User: The Streptomyces SsgA family sporulation/cell division regulator presents a chemically mixed site, with nonpolar side chains lying among acidic groups and exposed loop backbone. How can a 65-residue minibinder cover the greasy parts without stranding polar groups away from water?

The target sequence is: MGTRHTRVSAETVFELVEPDGTAPVDVELTYDTRDPHSIAMKLEIRASRQPSVWVVSRSMLAEGLLVPTGLGNVQITPATPEFVLLRLGAEDEQASLWMSLPEIEEFLESTYDAVPMGEEDQWWEVDVTVEQILRAA

The starting binder is: SEPKTIEEAIAEIERLVKELADLGVPVKMPLDIDFEKDSDDYVLQKLLIPIQYLLDKRRKAREAQ

A model of the two together, with the target as the first chain:
Amino acid sequence: MGTRHTRVSAETVFELVEPDGTAPVDVELTYDTRDPHSIAMKLEIRASRQPSVWVVSRSMLAEGLLVPTGLGNVQITPATPEFVLLRLGAEDEQASLWMSLPEIEEFLESTYDAVPMGEEDQWWEVDVTVEQILRAA
Amino acid sequence: SEPKTIEEAIAEIERLVKELADLGVPVKMPLDIDFEKDSDDYVLQKLLIPIQYLLDKRRKAREAQ
């Protein structure tokens, strides 16, 4: 596969945990083969012009459907056959959201159809060296 | 042991890339980071993903030795 890239997207709804129940949050999941290890989650508050964007490791999301996983400000905990718990943010300001297990599995399957597990390196088109990162910072 | 700042994350990436090169495993990392537009929290999170990938790759390279 040369330099031809693709994007896999799905729309879903997460349920934000609140003291009095839950509230729906519109979510766009995006997997772009230019960044084959990552999934972007764009959380949209209704009428918002500045959505909240979070990034999660594809492999950790897949593992997190089976066992608790976490990396930085994203934690994933399996809970029921229908729902997985997503926690976002720092420990003192975490948001908890329910994700539909079958919808996340379906999205992951579509990403693995595009880039099979273990084949991510074949899709890297741009090489950003440590020196380039240091200059940009 | 998880980096808590952008500087720590960059240093960890540099160490892991050098270590993997010494093991004969060159790596490429696609990083789409806009340091001017992206928040520090988002940038840090984006850097942690390649770190986990590099740690896993180092473990596998050591097991193959």

Advisor: All structures and outcomes here are computed predictions, and none comes from an experiment. The starting binder, our first lead, lays helix 2 across target V55, L71 and H37. Helix 1 and the following loop meet target W124, V130 and I133.

User: What is the expected effect of the binder mutation L48->Q?

Advisor: It is expected to diminish binding greatly. L48, in helix 2, rests against target L71, and the mutant has no reliable bound arrangement. A polar amide is probably a poor partner for that leucine.

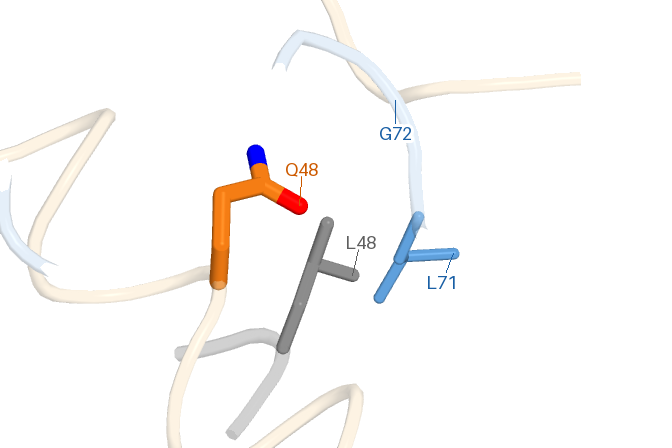
L48->Q beside target L71 and G72, with the old side chain gray, the new one orange and target residues blue. Throughout, dashed lines are the polar contacts of just the one model drawn; the description keeps to bonds found in a majority of the models.

User: Would Y42->F with K57->I be worth keeping?

Advisor: No, predicted binding declines sharply. In helix 2, Y42 touches target V53 and V55, while K57 forms a salt bridge with target D121. The mutant cannot be placed confidently. Losing the hydroxyl, the charge or both could be responsible.

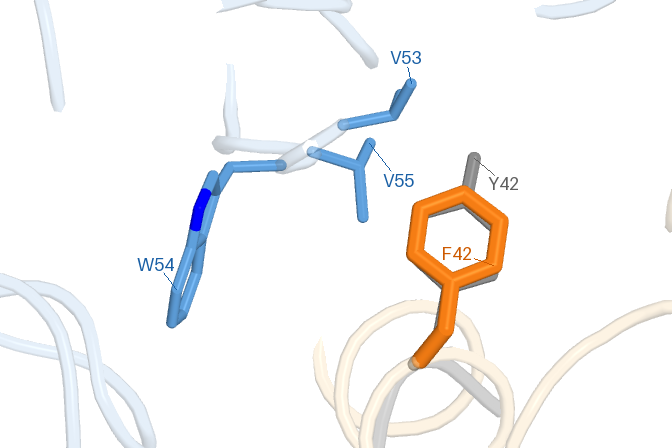
Y42->F beside target V53, W54 and V55.

User: Tell me plainly whether Q45->L helps or harms.

Advisor: It harms predicted binding badly, leaving no dependable pose. Q45, in helix 2, touches target V55 and hydrogen bonds to the backbone of target L71 and N73. Leucine's side chain cannot make those bonds, which likely explains the loss.

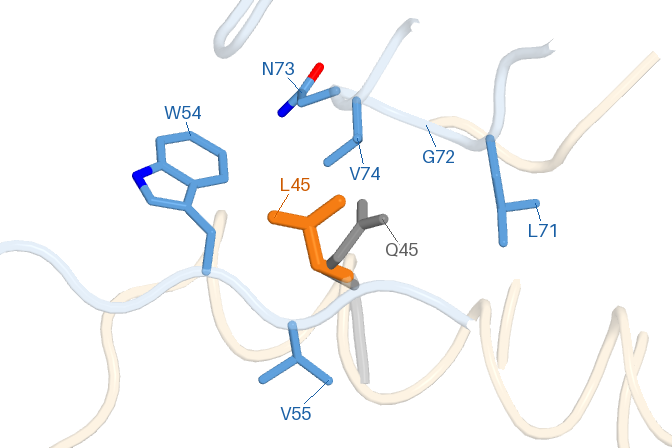
Q45->L near target V55, L71 and N73.

User: What should Q45->R with I49->L do?

Advisor: Binding is expected to fall steeply. Besides replacing the glutamine, this reshapes I49, which reaches from helix 2 to target H37, V55, V56 and S57. No convincing complex emerges. Arginine may be too long, or leucine's branching may fit poorly.

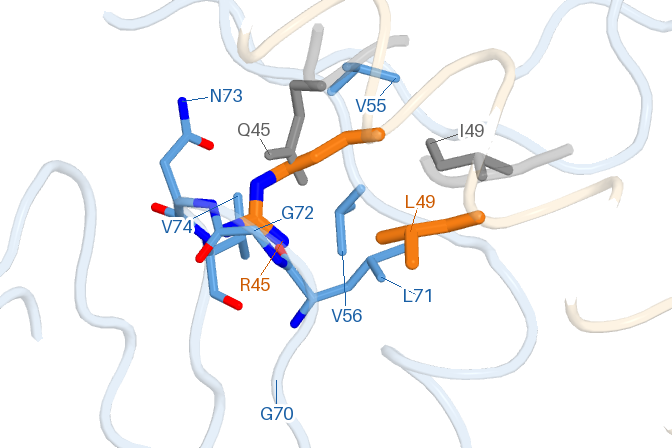
Q45->R and I49->L, laid onto the earlier pose, near target V55, V56, L71 and N73.

User: If D32->Y and P50->Y were adopted, would they be worth keeping?

Advisor: Yes, predicted binding improves, and this becomes the current lead. Binder loop position 32 has no steady target contact before or after. P50 also has none, but Y50 reaches target W124. Elsewhere, binder F35 gains target I133 as binder L31 loses it, and binder I49 trades target H37 for L71. Aromatic packing and removing a proline from helix 2 may both help, though neither mutation is tested alone.

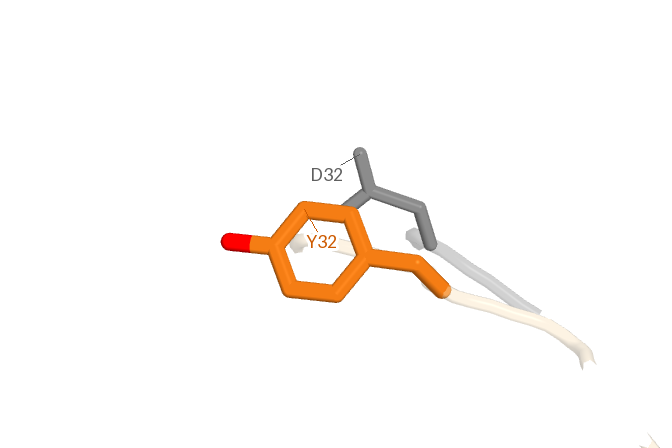
D32->Y, with no target residue close enough to draw.

User: Does E14->D with I49->K help or harm?

Advisor: It harms modelled binding severely. E14, in helix 1, touches target V130, and I49 now sits against target V55, V56, S57 and L71. The mutant's placement is uncertain. Burying lysine's charge there is a plausible cause, but the shorter aspartate may contribute.

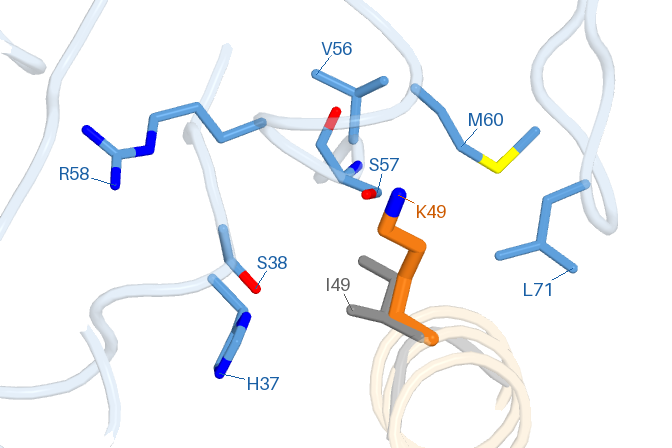
I49->K, laid onto the earlier pose, near target H37, V56, S57 and L71.

User: What is the expected effect of D41->E with L48->W?

Advisor: Much weaker binding is expected. In helix 2, D41 only grazes target N73, while L48 leans on target L71. Tryptophan might crowd that target loop, but there is no trustworthy pose to show which mutation matters.

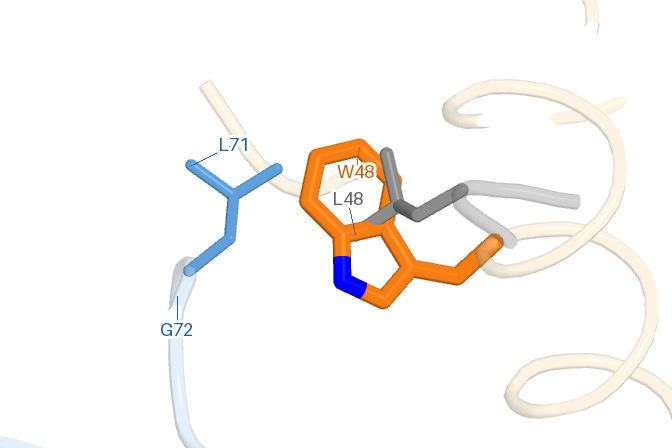
L48->W beside target L71 and G72.

User: Is E2->W worth adopting?

Advisor: No, predicted binding declines. E2, in the binder's opening loop, hydrogen bonds to the backbone of target G72. Tryptophan lies against target L71 instead, and that nonpolar contact apparently fails to repay what is lost.

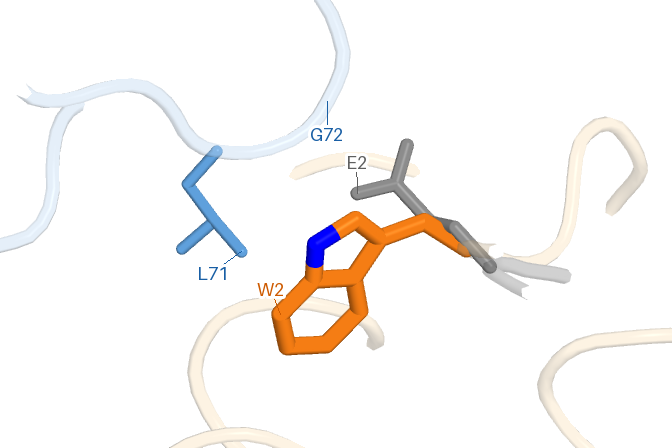
E2->W beside target L71 and G72.

User: Does P30->M with K46->N help or harm?

Advisor: It harms predicted binding greatly, with no clear docking arrangement. Binder loop residue P30 rests on target W124. In the current lead, K46 of helix 2 touches target V55 and forms a salt bridge with target D35. A looser loop, the missing charge or both could account for it.

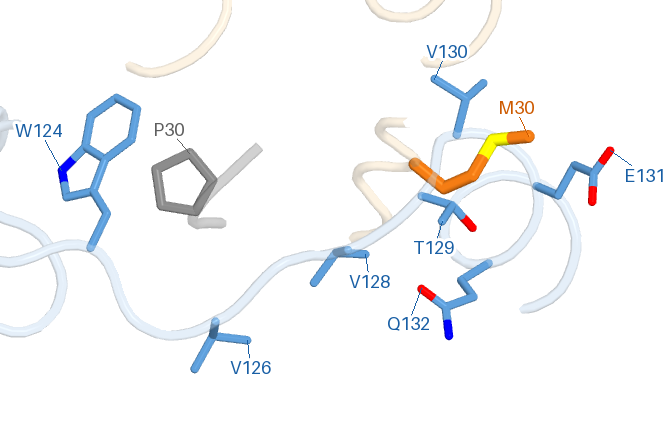
P30->M, laid onto the earlier pose, near target W124, V128 and V130.

User: How are F35->R and L48->R expected to affect binding?

Advisor: They are expected to diminish it greatly. Binder loop residue F35 touches target I133 and A136. R35 leaves I133, lies along target Q132, R135 and A136, and hydrogen bonds to the backbone of the first two. R48 loses target L71. Binder Q45 shifts its backbone bonds to target V53 and V55, and binder E2 loses its bond to target G72. The new polar contacts seem a poor substitute for the original fit.

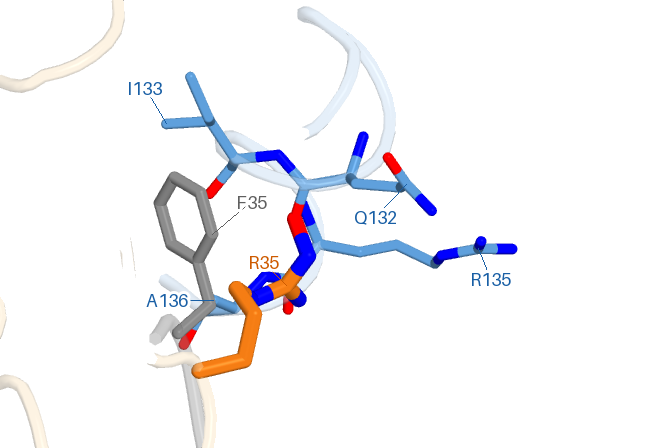
F35->R, with the old binder laid onto the new pose, near target Q132, I133, R135 and A136.

User: Would Q45->W with Y50->H be worth keeping?

Advisor: No, computed binding drops steeply, and the pose is unresolved. Tryptophan probably cannot reproduce the glutamine's bonds to the backbone of target L71 and N73, while histidine offers target W124 less surface than tyrosine. Their separate effects are unknown.

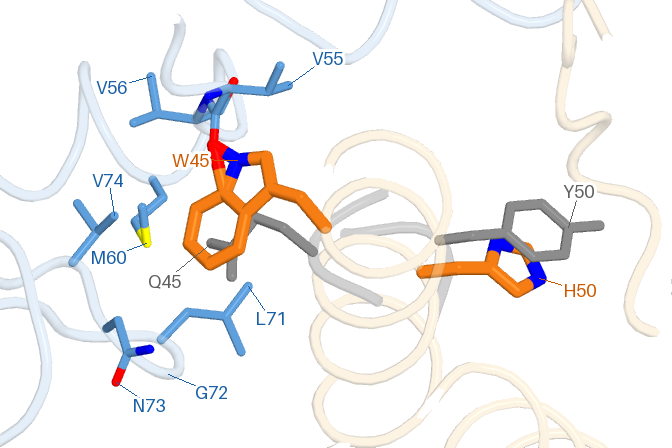
Q45->W and Y50->H, with target V55, L71 and N73.

User: Plainly, does Y42->I with Q45->N help or harm?

Advisor: It harms predicted binding badly. I42 keeps the contacts with target V53 and V55, but N45 bonds to the backbone of target V55 instead of L71 and N73. Binder I49 also loses target V55 and V56. The shorter amide may lack the necessary reach, although the mutation at 42 could share the blame.

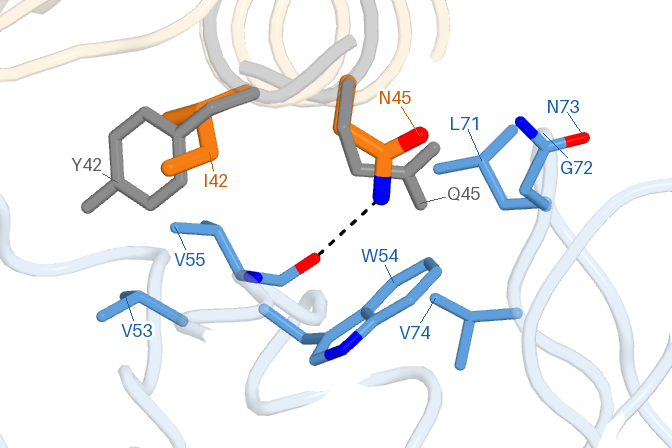
Q45->N and Y42->I near target V53, V55, L71 and N73.

User: What is the expected effect of P26->K with Y53->L?

Advisor: The pair is expected to enhance binding, and joins the current lead. Binder loop position 26 makes no lasting target contact either way. Y53, in helix 2, touches target H37, D121 and W124 and hydrogen bonds to D121, whereas L53 keeps only H37. Binder P30 gains target P36, and binder Q52 loses target M60. These contacts do not readily explain the improvement.

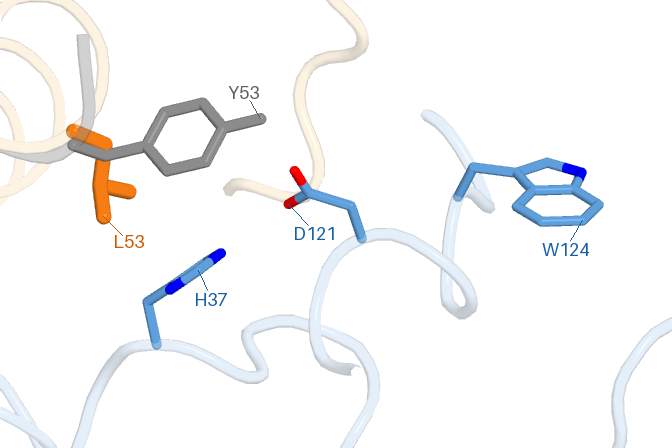
Y53->L beside target H37, D121 and W124.

User: Are L47->V and I49->D worth adopting together?

Advisor: No, predicted binding falls sharply, and no credible pose remains. L47, in helix 2, only brushes target I133, whereas I49 nestles among target V55, V56, S57 and L71. Stripping water from aspartate there is probably costly, though valine's effect is not isolated.

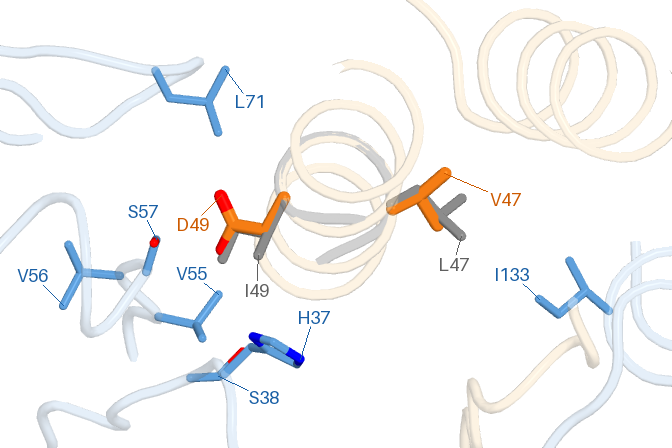
I49->D and L47->V, laid onto the earlier pose, near target V55, V56, S57, L71 and I133.

User: Does E2->L with L48->W help or harm?

Advisor: It harms modelled binding. In the current lead, E2 only skims target L71 and G72. L2 settles against target L71, but W48 makes only glancing contact with it, unlike L48. Binder Q45 also loses its bonds to the backbone of target L71 and N73, suggesting that the pair disturbs the fit around this loop.

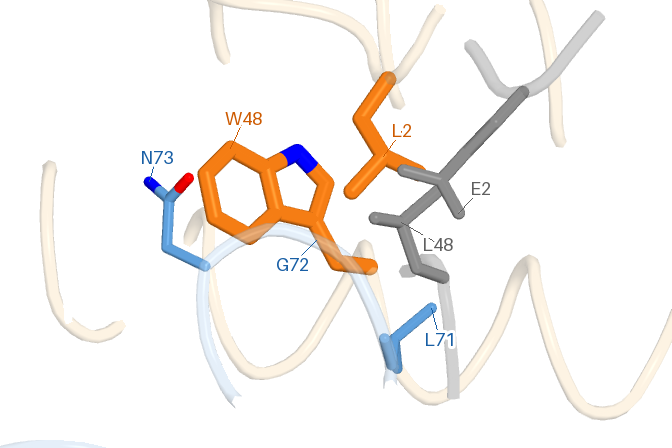
L48->W and E2->L near target L71, G72 and N73.

User: What should F35->H do to binding?

Advisor: It is expected to diminish it. Histidine keeps target A136 but loses target I133, which binder L31 picks up. The smaller, more polar ring probably suits this nonpolar patch less well.

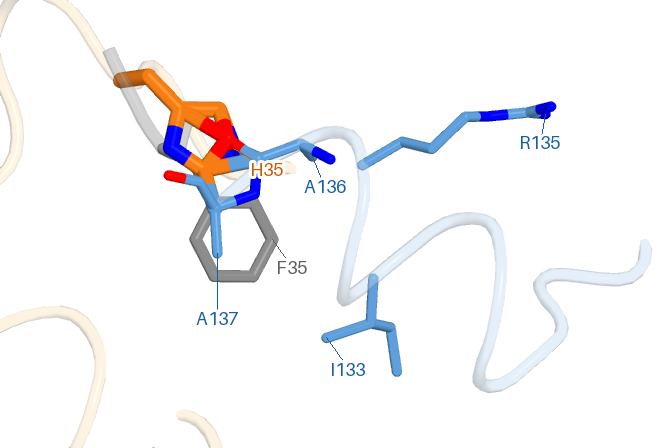
F35->H near target I133 and A136.

User: Would E14->A be worth keeping?

Advisor: Yes, predicted binding improves, making this the current lead. A14 gives up the glutamate's contact with target V130, while binder I10 gains target A137 and binder Q45 adds packing against target N73. Alanine may stabilize helix 1 or spare a charge from sitting beside valine.

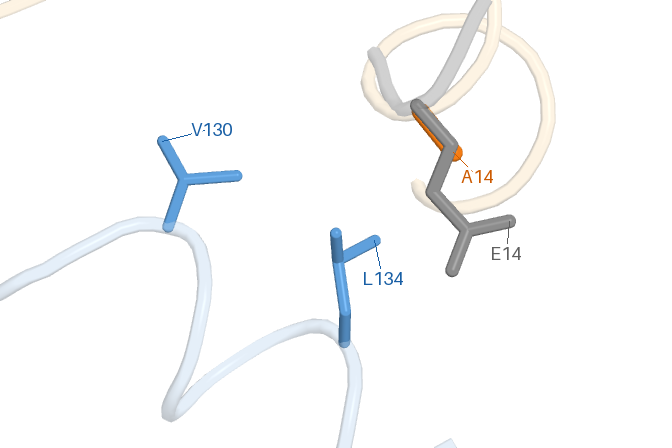
E14->A near target V130 and L134.

User: Which design is best overall, and what does this target want from a binder?

Advisor: The best carries E14->A, P26->K, D32->Y, P50->Y and Y53->L, and is predicted to bind far better than the start, with a confidently modelled interface.

Its sequence is: SEPKTIEEAIAEIARLVKELADLGVKVKMPLYIDFEKDSDDYVLQKLLIYIQLLLDKRRKAREAQ

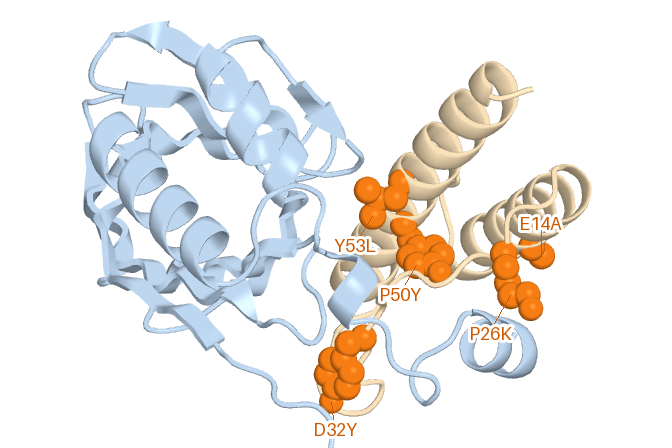
The whole final complex, with the target pale blue, the binder pale orange and side chains that differ from the start as orange spheres.

The predictions favor a helix 2 that combines nonpolar packing with well-placed polar groups. Binder Q45 supplies an amide that reaches the backbone of target L71 and N73. Aliphatic L48 and I49 cover target L71, with I49 extending along the target's V55 strand. Around them, binder Y42 lies on target V53 to V55, and binder K46 and K57 pair with target D35 and D121, respectively. The evidence for binder positions 42, 46, 49 and 57 comes only from paired mutations.

In the binder's loops, the predictions favor glutamate at 2 near target G72 and phenylalanine at 35 against target I133, with P30 retained beside target W124. They also favor alanine at binder position 14 and, as pairs, Y32 with Y50 and K26 with L53. They argue against replacing binder Q45, putting charge at 48 or 49, making 35 or 48 more polar, or adding tryptophan's bulk beside target L71.